The target was a Rieske 2Fe-2S domain-containing protein from Actinomycetota.

Target sequence: MEAAGTFTAVVATAELRPGFLTTHWVEDRELIVATTTDGFHVYDATCPHSDFQLVSGRLPRGCLVECPMHGARFDAATGEVVKGPAKDPLDPIESRVIDGTLEVLVDWI

Starting minibinder sequence: RRLIERLPRRSRRAFRRLLRRLLEELRRQEDVDSEEAYLRANRLLAMIIYFLRENRELYREAQRVSNRLNREHPDPRSFREAVIRYAEELLR

Predicted complex (target, then binder):
Amino acid sequence: MEAAGTFTAVVATAELRPGFLTTHWVEDRELIVATTTDGFHVYDATCPHSDFQLVSGRLPRGCLVECPMHGARFDAATGEVVKGPAKDPLDPIESRVIDGTLEVLVDWI
Amino acid sequence: RRLIERLPRRSRRAFRRLLRRLLEELRRQEDVDSEEAYLRANRLLAMIIYFLRENRELYREAQRVSNRLNREHPDPRSFREAVIRYAEELLR
């Protein structure tokens, strides 16, 4: 009987620019969207090394996510650790683009 | 109403001290045009946001400001100036 979750609108893709990280609040969960030339990559905003929340900004080199607390870096497209001290990857959130809107699967209520 | 007046009284002094320290650090930077200069300014903005995290309304407002400043100021020098202005407004 568990609900599969519901796709919820986050932001119009026209507002997303390659090379940038933006933050969004969806159903009491803060998410990041890393926009690269390859598309949109959605993660939980929490840095996996610490309980610090990632913030908006440029992606270093257009392809990395950096945590401002300790300088951990992650591949924007995969969430994998590129530079410590973090050891675990970013936590991906399922997403899709429908009619120019980025939506995410809300299954954590 | 000013953001600082919306904080508990105990938090106001600490927040002002943080803001004054961050402003001093930003104003001292000689390199204001590089990617590294951008990252330093954005880190200091992140520290403001982190301070506000226990007040959900103020935290969300600061994140919206961060999104806006990054959208409106693609160059490091303009971004740094915008962060300085934001911190100065918070001090008033």
């Amino acid at each position: 009987m568990e609900a599969a979750g519901t796709f919820t609108a986050v932001v119009a893709t026209a507002e997303l620019r390659p090379g940038f990280l933006t933050t969004h609040w969806v159903e009491d969960r803060e998410l990041i969207v890393a926009t690269t030339t390859d598309g949109f990559h959605v993660y939980d905003a929490t840095c996996p090394h610490s309980d610090f929340q990632l913030v908006s900004g440029r992606l270093p080199r257009g392809c990395l996510v950096e945590c401002p607390m300790h300088g951990a870096r992650f591949d924007a497209a995969t969430g994998e650790v590129v530079k410590g001290p973090a050891k675990d990857p970013l936590d991906p959130i399922e997403s899709r683009v429908i009619d120019g809107t980025l939506e995410v699967l809300v299954d954590w209520i | 109403r000013r953001l600082i007046e919306r904080l508990p009284r105990r938090s106001r002094r600490a927040f002002r001290r943080l803001l004054r320290r961050l402003l001093e650090e930003l104003r001292r930077q000689e390199d204001v045009d590089s990617e590294e200069a951008y990252l330093r300014a954005n880190r200091l903005l992140a520290m403001i946001i982190y301070f506000l995290r226990e007040n959900r309304e103020l935290y969300r407002e600061a994140q919206r400001v961060s999104n806006r400043l990054n959208r409106e100021h693609p160059d490091p020098r303009s971004f740094r100036e915008a962060v300085i202005r934001y911190a100065e407004e918070l001090l008033r």

All structures described here, and every gain, loss or lack of change in binding, were computed rather than measured.

## Design 1: L39F

L39, in the binder's second helix, only grazed target E66 and R73. With phenylalanine in its place, the design was predicted to bind more tightly. F39 lay against target R58 and P60, probably because its broad ring could reach nonpolar surface that leucine missed. Elsewhere, binder M47 gained contact with target M69, while binder R43 lost its packing against target P68. This design became the template, the best sequence so far and the basis for further edits.

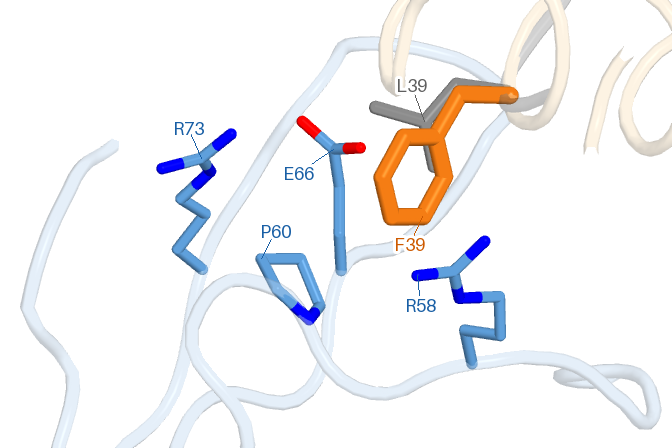
L39F with target R58, P60, E66 and R73, showing the old side chain in gray, the new one in orange and the target's residues in blue. Dashes in these pictures mark polar contacts in a single prediction; the text follows the consensus of the predictions, so the two can differ.

## Design 2: M47E+N67Q

M47, in the second helix, rested against target M69, and N67, in the third, formed a hydrogen bond with target S56. The predicted effect of replacing both was positive. E47 made no lasting contact, whereas Q67 hydrogen-bonded to both the backbone and the side chain of target T23. Glutamine's extra methylene may have brought the amide within better reach of that strand, although neither edit was tested alone. Both were carried forward.

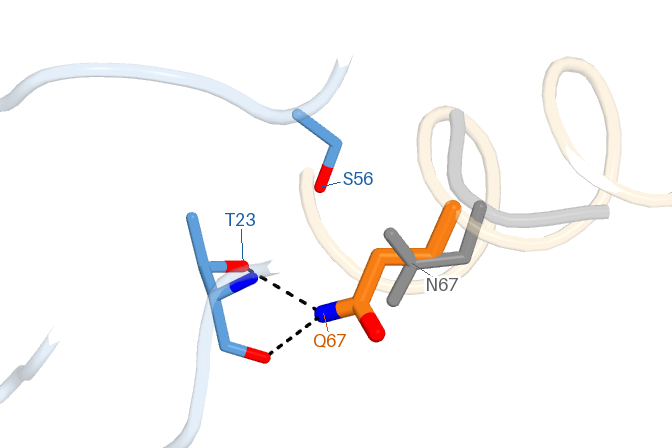
N67Q with target T23 and S56.

## Design 3: N70A

N70, in the third helix, lay at the margin of target F20 and the S56–R58 loop segment. The modelled interface deteriorated when it was shortened to alanine. A70 nestled against target S56 and binder E35 gained a salt bridge to target R58, but binder Y50 lost contact with target M69. Asparagine's polar amide may have suited the exposed loop backbone better than a methyl group, though its faint contacts left this uncertain. The template was retained.

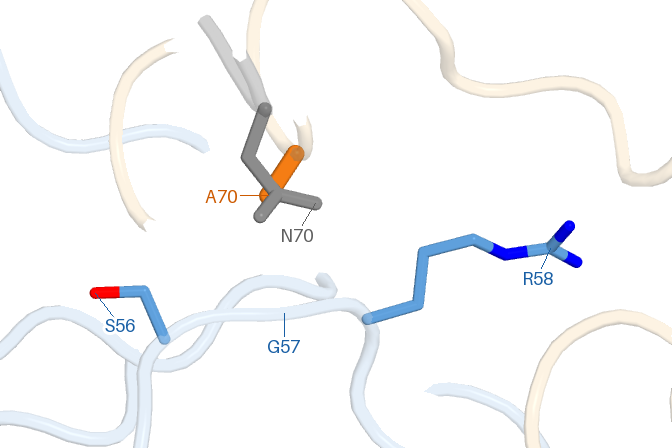
N70A with target S56, G57 and R58.

## Design 4: R60L

R60, in the third helix, lay against target W25. The leucine variant was predicted to bind more weakly and was not kept. L60 still touched W25, so the contacts did not explain the loss. One possibility is that arginine's positive charge better suited the aromatic ring and the nearby acidic target residue D28.

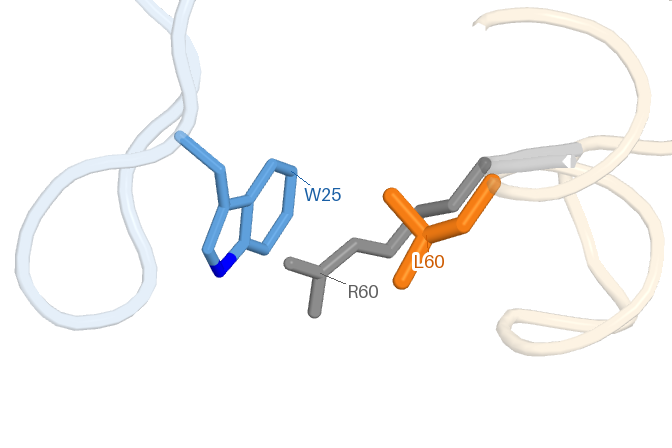
R60L with target W25.

## Design 5: F39L

This edit restored the original leucine in place of F39, which leaned on target R58 and P60. Its predicted effect was negative. L39 merely brushed target P60 and E66, supporting the inference from design 1 that the ring covered this patch more fully. F39 stayed in the template.

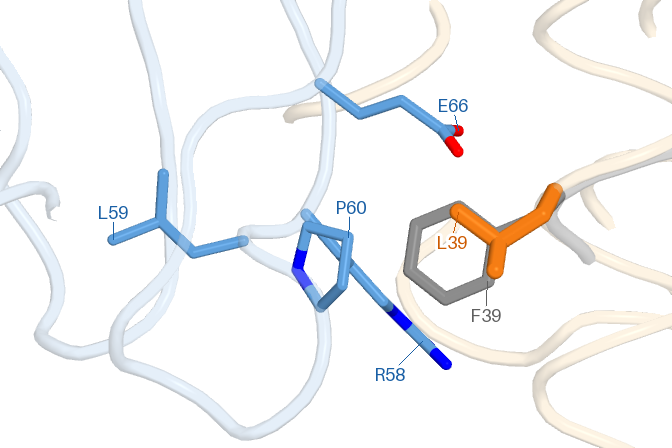
F39L with target R58, L59, P60 and E66.

## Design 6: N42K+R43K

In the second helix, N42 hydrogen-bonded to the backbone of target S56, and R43 had only glancing contact with target E66 and P68. With lysine at both positions, the modelled interface deteriorated. K42 lay against target V55 and K43 against target P68, while binder S66 and Q67 gained hydrogen bonds to target S56. A flexible, charged side chain may have been a poor fit beside V55, but the loss could not be assigned to either edit. Neither was adopted.

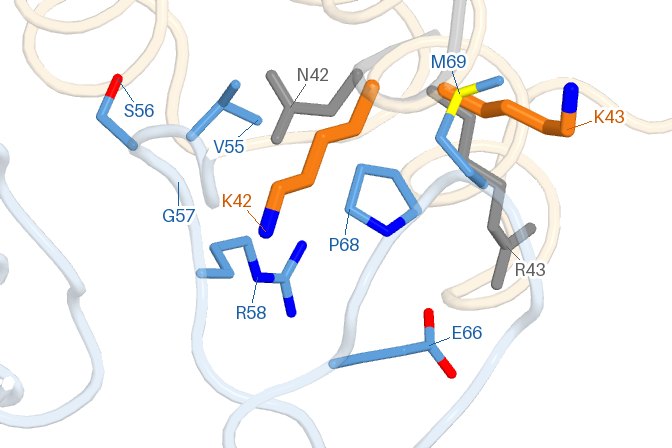
N42K+R43K with target V55, S56, G57, R58, E66, P68 and M69.

## Design 7: E35R+D75E

E35, in the second helix, and D75, in the loop after the third, both sat at the fringe of target R58. The edited design was predicted to bind much more weakly and was set aside. R35 found no stable partner, and E75 remained as marginal as the aspartate had been. These small contact changes did not account for so large a loss, although exchanging a negative charge for a positive one near R58 may have been electrostatically unfavorable.

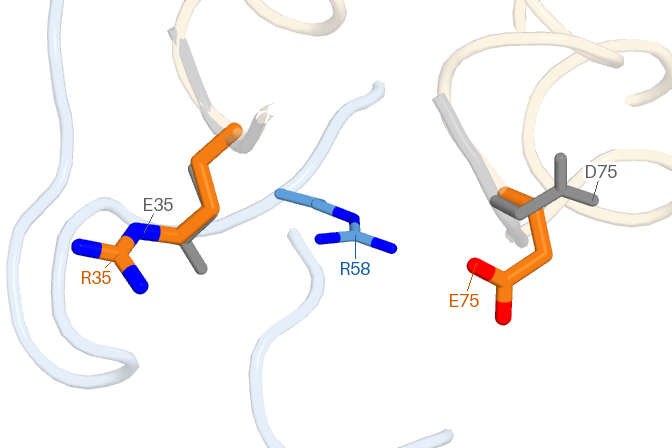
E35R+D75E with target R58.

## Design 8: R56P+N70A

Binder R56, in the third helix, rested on target W25 and formed a salt bridge with target D28, while N70 skirted target F20 and S56–R58. The predicted effect was strongly negative. P56 kept neither of arginine's interactions, and A70 again sat against target S56. Because N70A alone had cost less, R56P probably added to the damage, by removing those contacts and perhaps by distorting the helix. The template was unchanged.

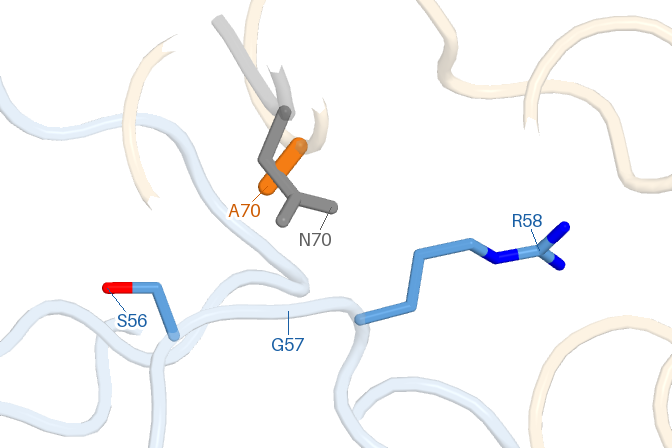
N70A with target S56, G57 and R58.

## Design 9: Y50H+R71F

Y50, in the second helix, contacted target F52 and M69, whereas R71, in the third, scarcely reached target R17. The modelled interface improved with these edits. H50 kept only the contact with F52. F71 settled against target R17, F20 and T22, and its backbone hydrogen-bonded to R17. Binder Q67 gave up its hydrogen bonds to target T23 and lay against T22 instead.

An aromatic ring plausibly suited the surface around F20 better than a positive charge beside R17, but the two contributions were not separated. Both edits entered the template.

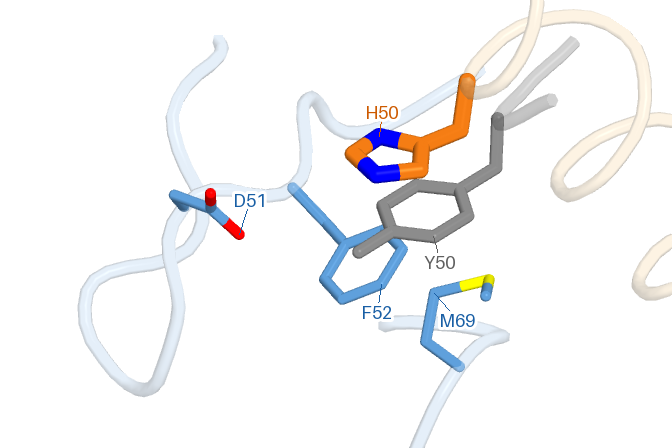
Y50H with target D51, F52 and M69.

## Design 10: F39R

In the new template, F39 lay against target P60. Replacing it with arginine left predicted binding essentially unchanged. R39 formed a salt bridge with target E66 but also approached the like charge of target R73, and binder Q63 gained contacts with target L54 and V55. The new attractions may have roughly offset the repulsion and the lost ring packing. Phenylalanine was retained.

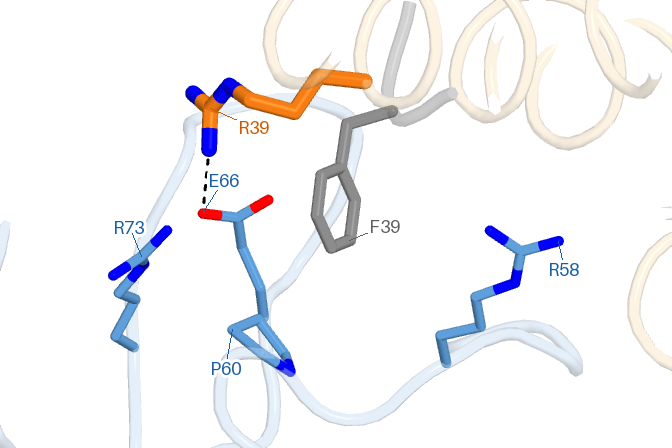
F39R with target R58, P60, E66 and R73.

## Design 11: E47F+N70Y

By this stage, binder E47 lay against target M69, while N70 remained loosely associated with target F20 and S56–R58. With aromatic residues at both positions, the modelled interface deteriorated sharply. F47 hardly met M69, and Y70 pressed against target G57. Binder N42 lost its hydrogen bond to the target S56 backbone, and binder Q67 lost contact with target T22. Tyrosine's bulk may have disturbed the fit around the loop, though E47F could also have contributed. Both edits were dropped.

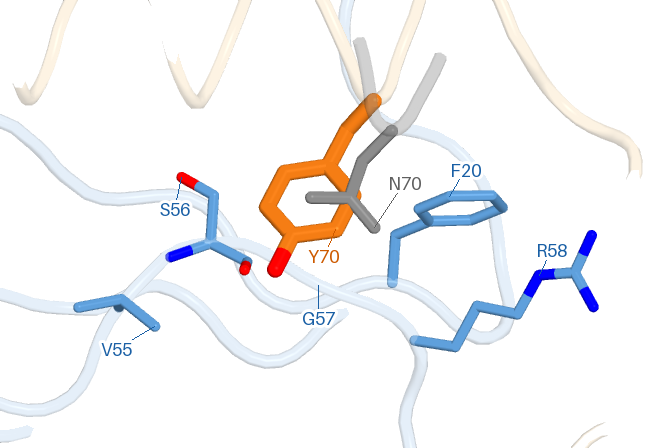
N70Y with target F20, V55, S56, G57 and R58.

## Design 12: F39E+P74K

F39 rested on target P60, and P74, in the loop after the third helix, hydrogen-bonded through its backbone to target R58. This design was predicted to bind more weakly than the template and was not pursued. K74 preserved the backbone bond, but E39 lost the packing and placed a negative charge near target E66. Hydrogen bonds from binder N42, Q63 and S66 also rearranged. Repulsion from E66 would fit the tolerance of arginine at position 39, although a cost from replacing the rigid proline could not be excluded.

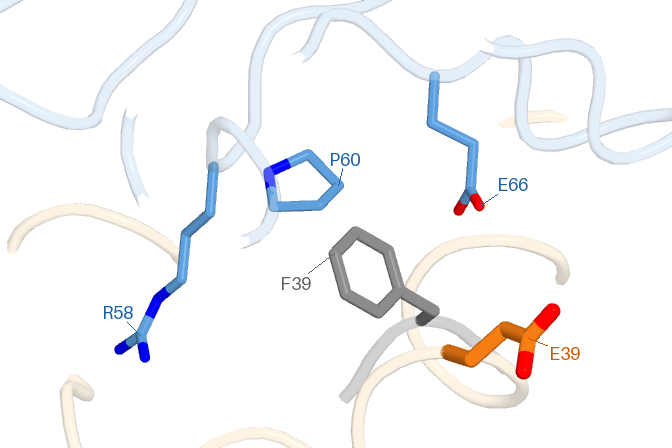
F39E with target R58, P60 and E66.

## Design 13: Y38G+R56L

Y38, in the second helix, lay along target R58 and hydrogen-bonded to its backbone, while binder R56 paired with target D28. The predicted effect of the two edits was negative. G38 made no persistent contact, and L56 touched target W25 but could not form the salt bridge. Either loss could have been responsible, and glycine may also have destabilized the helix. The template kept Y38 and R56.

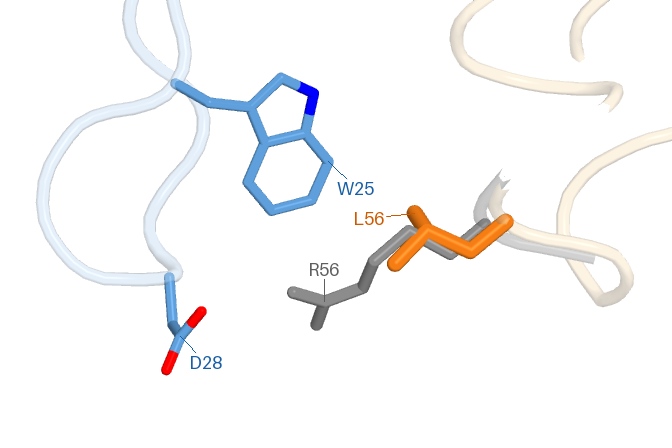
R56L with target W25 and D28.

## Design 14: Q63H

Q63, in the third helix, formed a hydrogen bond with target E30. Histidine here had a neutral predicted effect. H63 maintained that bond, added one to target T23 and fitted against target T23, W25 and V55. The extra contacts brought no evident benefit, which suggested that either polar side chain could serve the site. The edit was not carried forward.

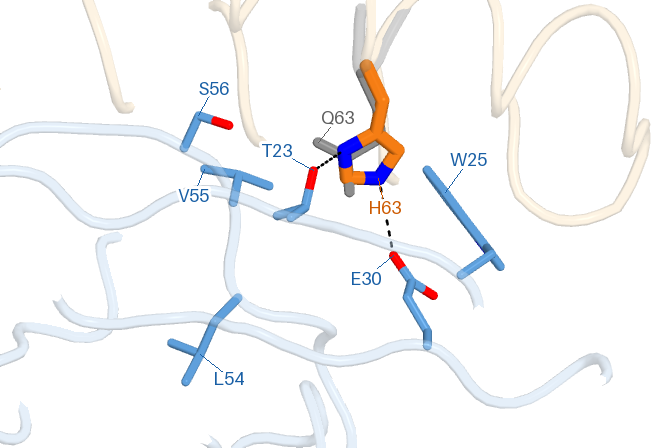
Q63H with target T23, W25, E30, L54, V55 and S56.

## Design 15: N42Y

Binder N42 hydrogen-bonded to the backbone of target S56. With tyrosine in its place, the design was predicted to bind more tightly. Y42 hydrogen-bonded to the backbone of target V55 and lay against target V55, G57 and P68. Binder F39 also gained contact with target E66, and binder Q63 with the backbone of target L54 and S56. Tyrosine probably suited the site because it combined a backbone hydrogen bond with broad nonpolar coverage, which neither asparagine nor lysine had provided. This design became the template.

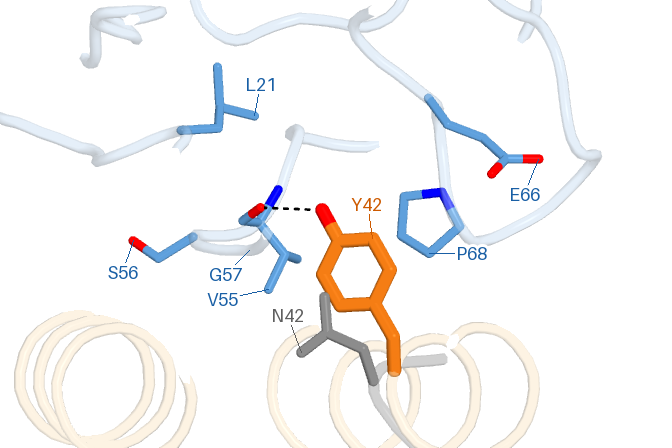
N42Y with target L21, V55, S56, G57, E66 and P68.

## Design 16: N70E+P76V

N70 now fitted against target F20 and G57 and hydrogen-bonded to the target S56 backbone. P76, in the fourth helix, was only peripheral to target R58. The modelled interface deteriorated when both were replaced. E70 kept the G57 contact and formed a salt bridge with R58, but lost F20 and the backbone bond, while V76 remained peripheral. Packing by binder A46, R56 and Q63 was also lost. Glutamate cannot donate a hydrogen bond as asparagine does, which may have mattered, though P76V was not tested separately. Neither edit was kept.

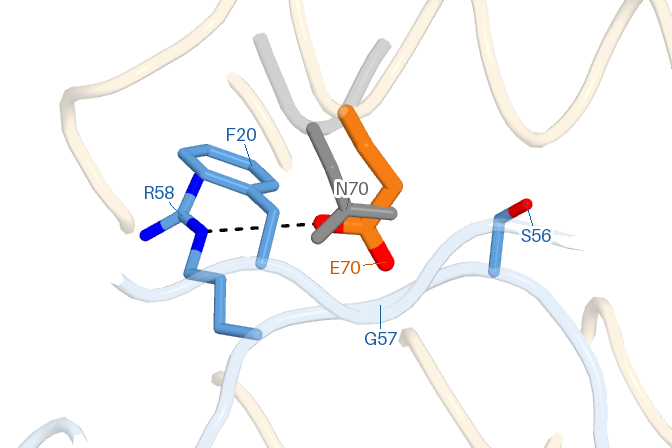
N70E with target F20, S56, G57 and R58.

## The resulting binder and the target's preferences

Design 15 was the best overall. It carried L39F+N42Y+M47E+Y50H+N67Q+R71F and was predicted to bind much more tightly than the starting sequence, with a confidently modelled interface.

Final sequence: RRLIERLPRRSRRAFRRLLRRLLEELRRQEDVDSEEAYFRAYRLLAEIIHFLRENRELYREAQRVSQRLNFEHPDPRSFREAVIRYAEELLR

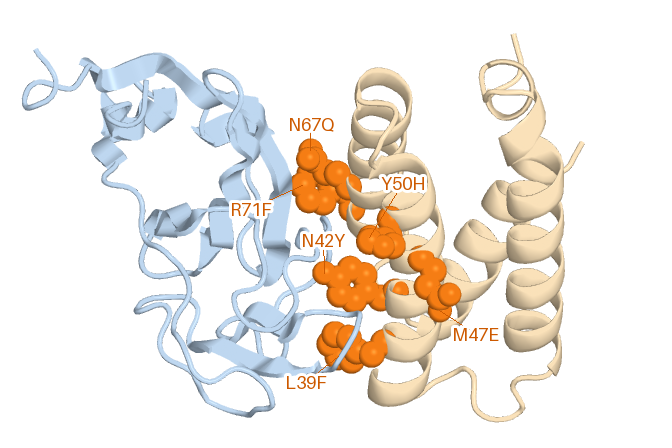
The final complex, with the target in pale blue, the binder in pale orange and the side chains that differ from the start as orange spheres.

The predictions favored a binder whose second and third helices surrounded the target's V55–R58 loop segment with aromatic rings and neutral hydrogen-bonding groups. The clearest preferences, each isolated by a single edit, were phenylalanine over leucine at binder position 39, beside target P60, and tyrosine over asparagine at 42, over target V55, G57 and P68. Arginine was an equal alternative at 39. Binder F71 against target R17, F20 and T22, Y38 along target R58, H50 beside target F52 and Q67 beside target T22 also belonged to the favored interface, though their individual contributions were unresolved.

Among the polar positions, the predictions favored asparagine at binder position 70, against the target loop, and glutamine or histidine at 63, facing target E30. Near target W25 and D28, they favored keeping the binder's arginines at 56 and 60.

They argued against leucine at 60 and alanine at 70. Less certainly, since these came in paired edits, they disfavored bulk or negative charge at 70, an acid at 39 near target E66, a positive charge at 35 near target R58, lysines at 42 and 43, and glycine at 38 or proline at 56 within the binding helices.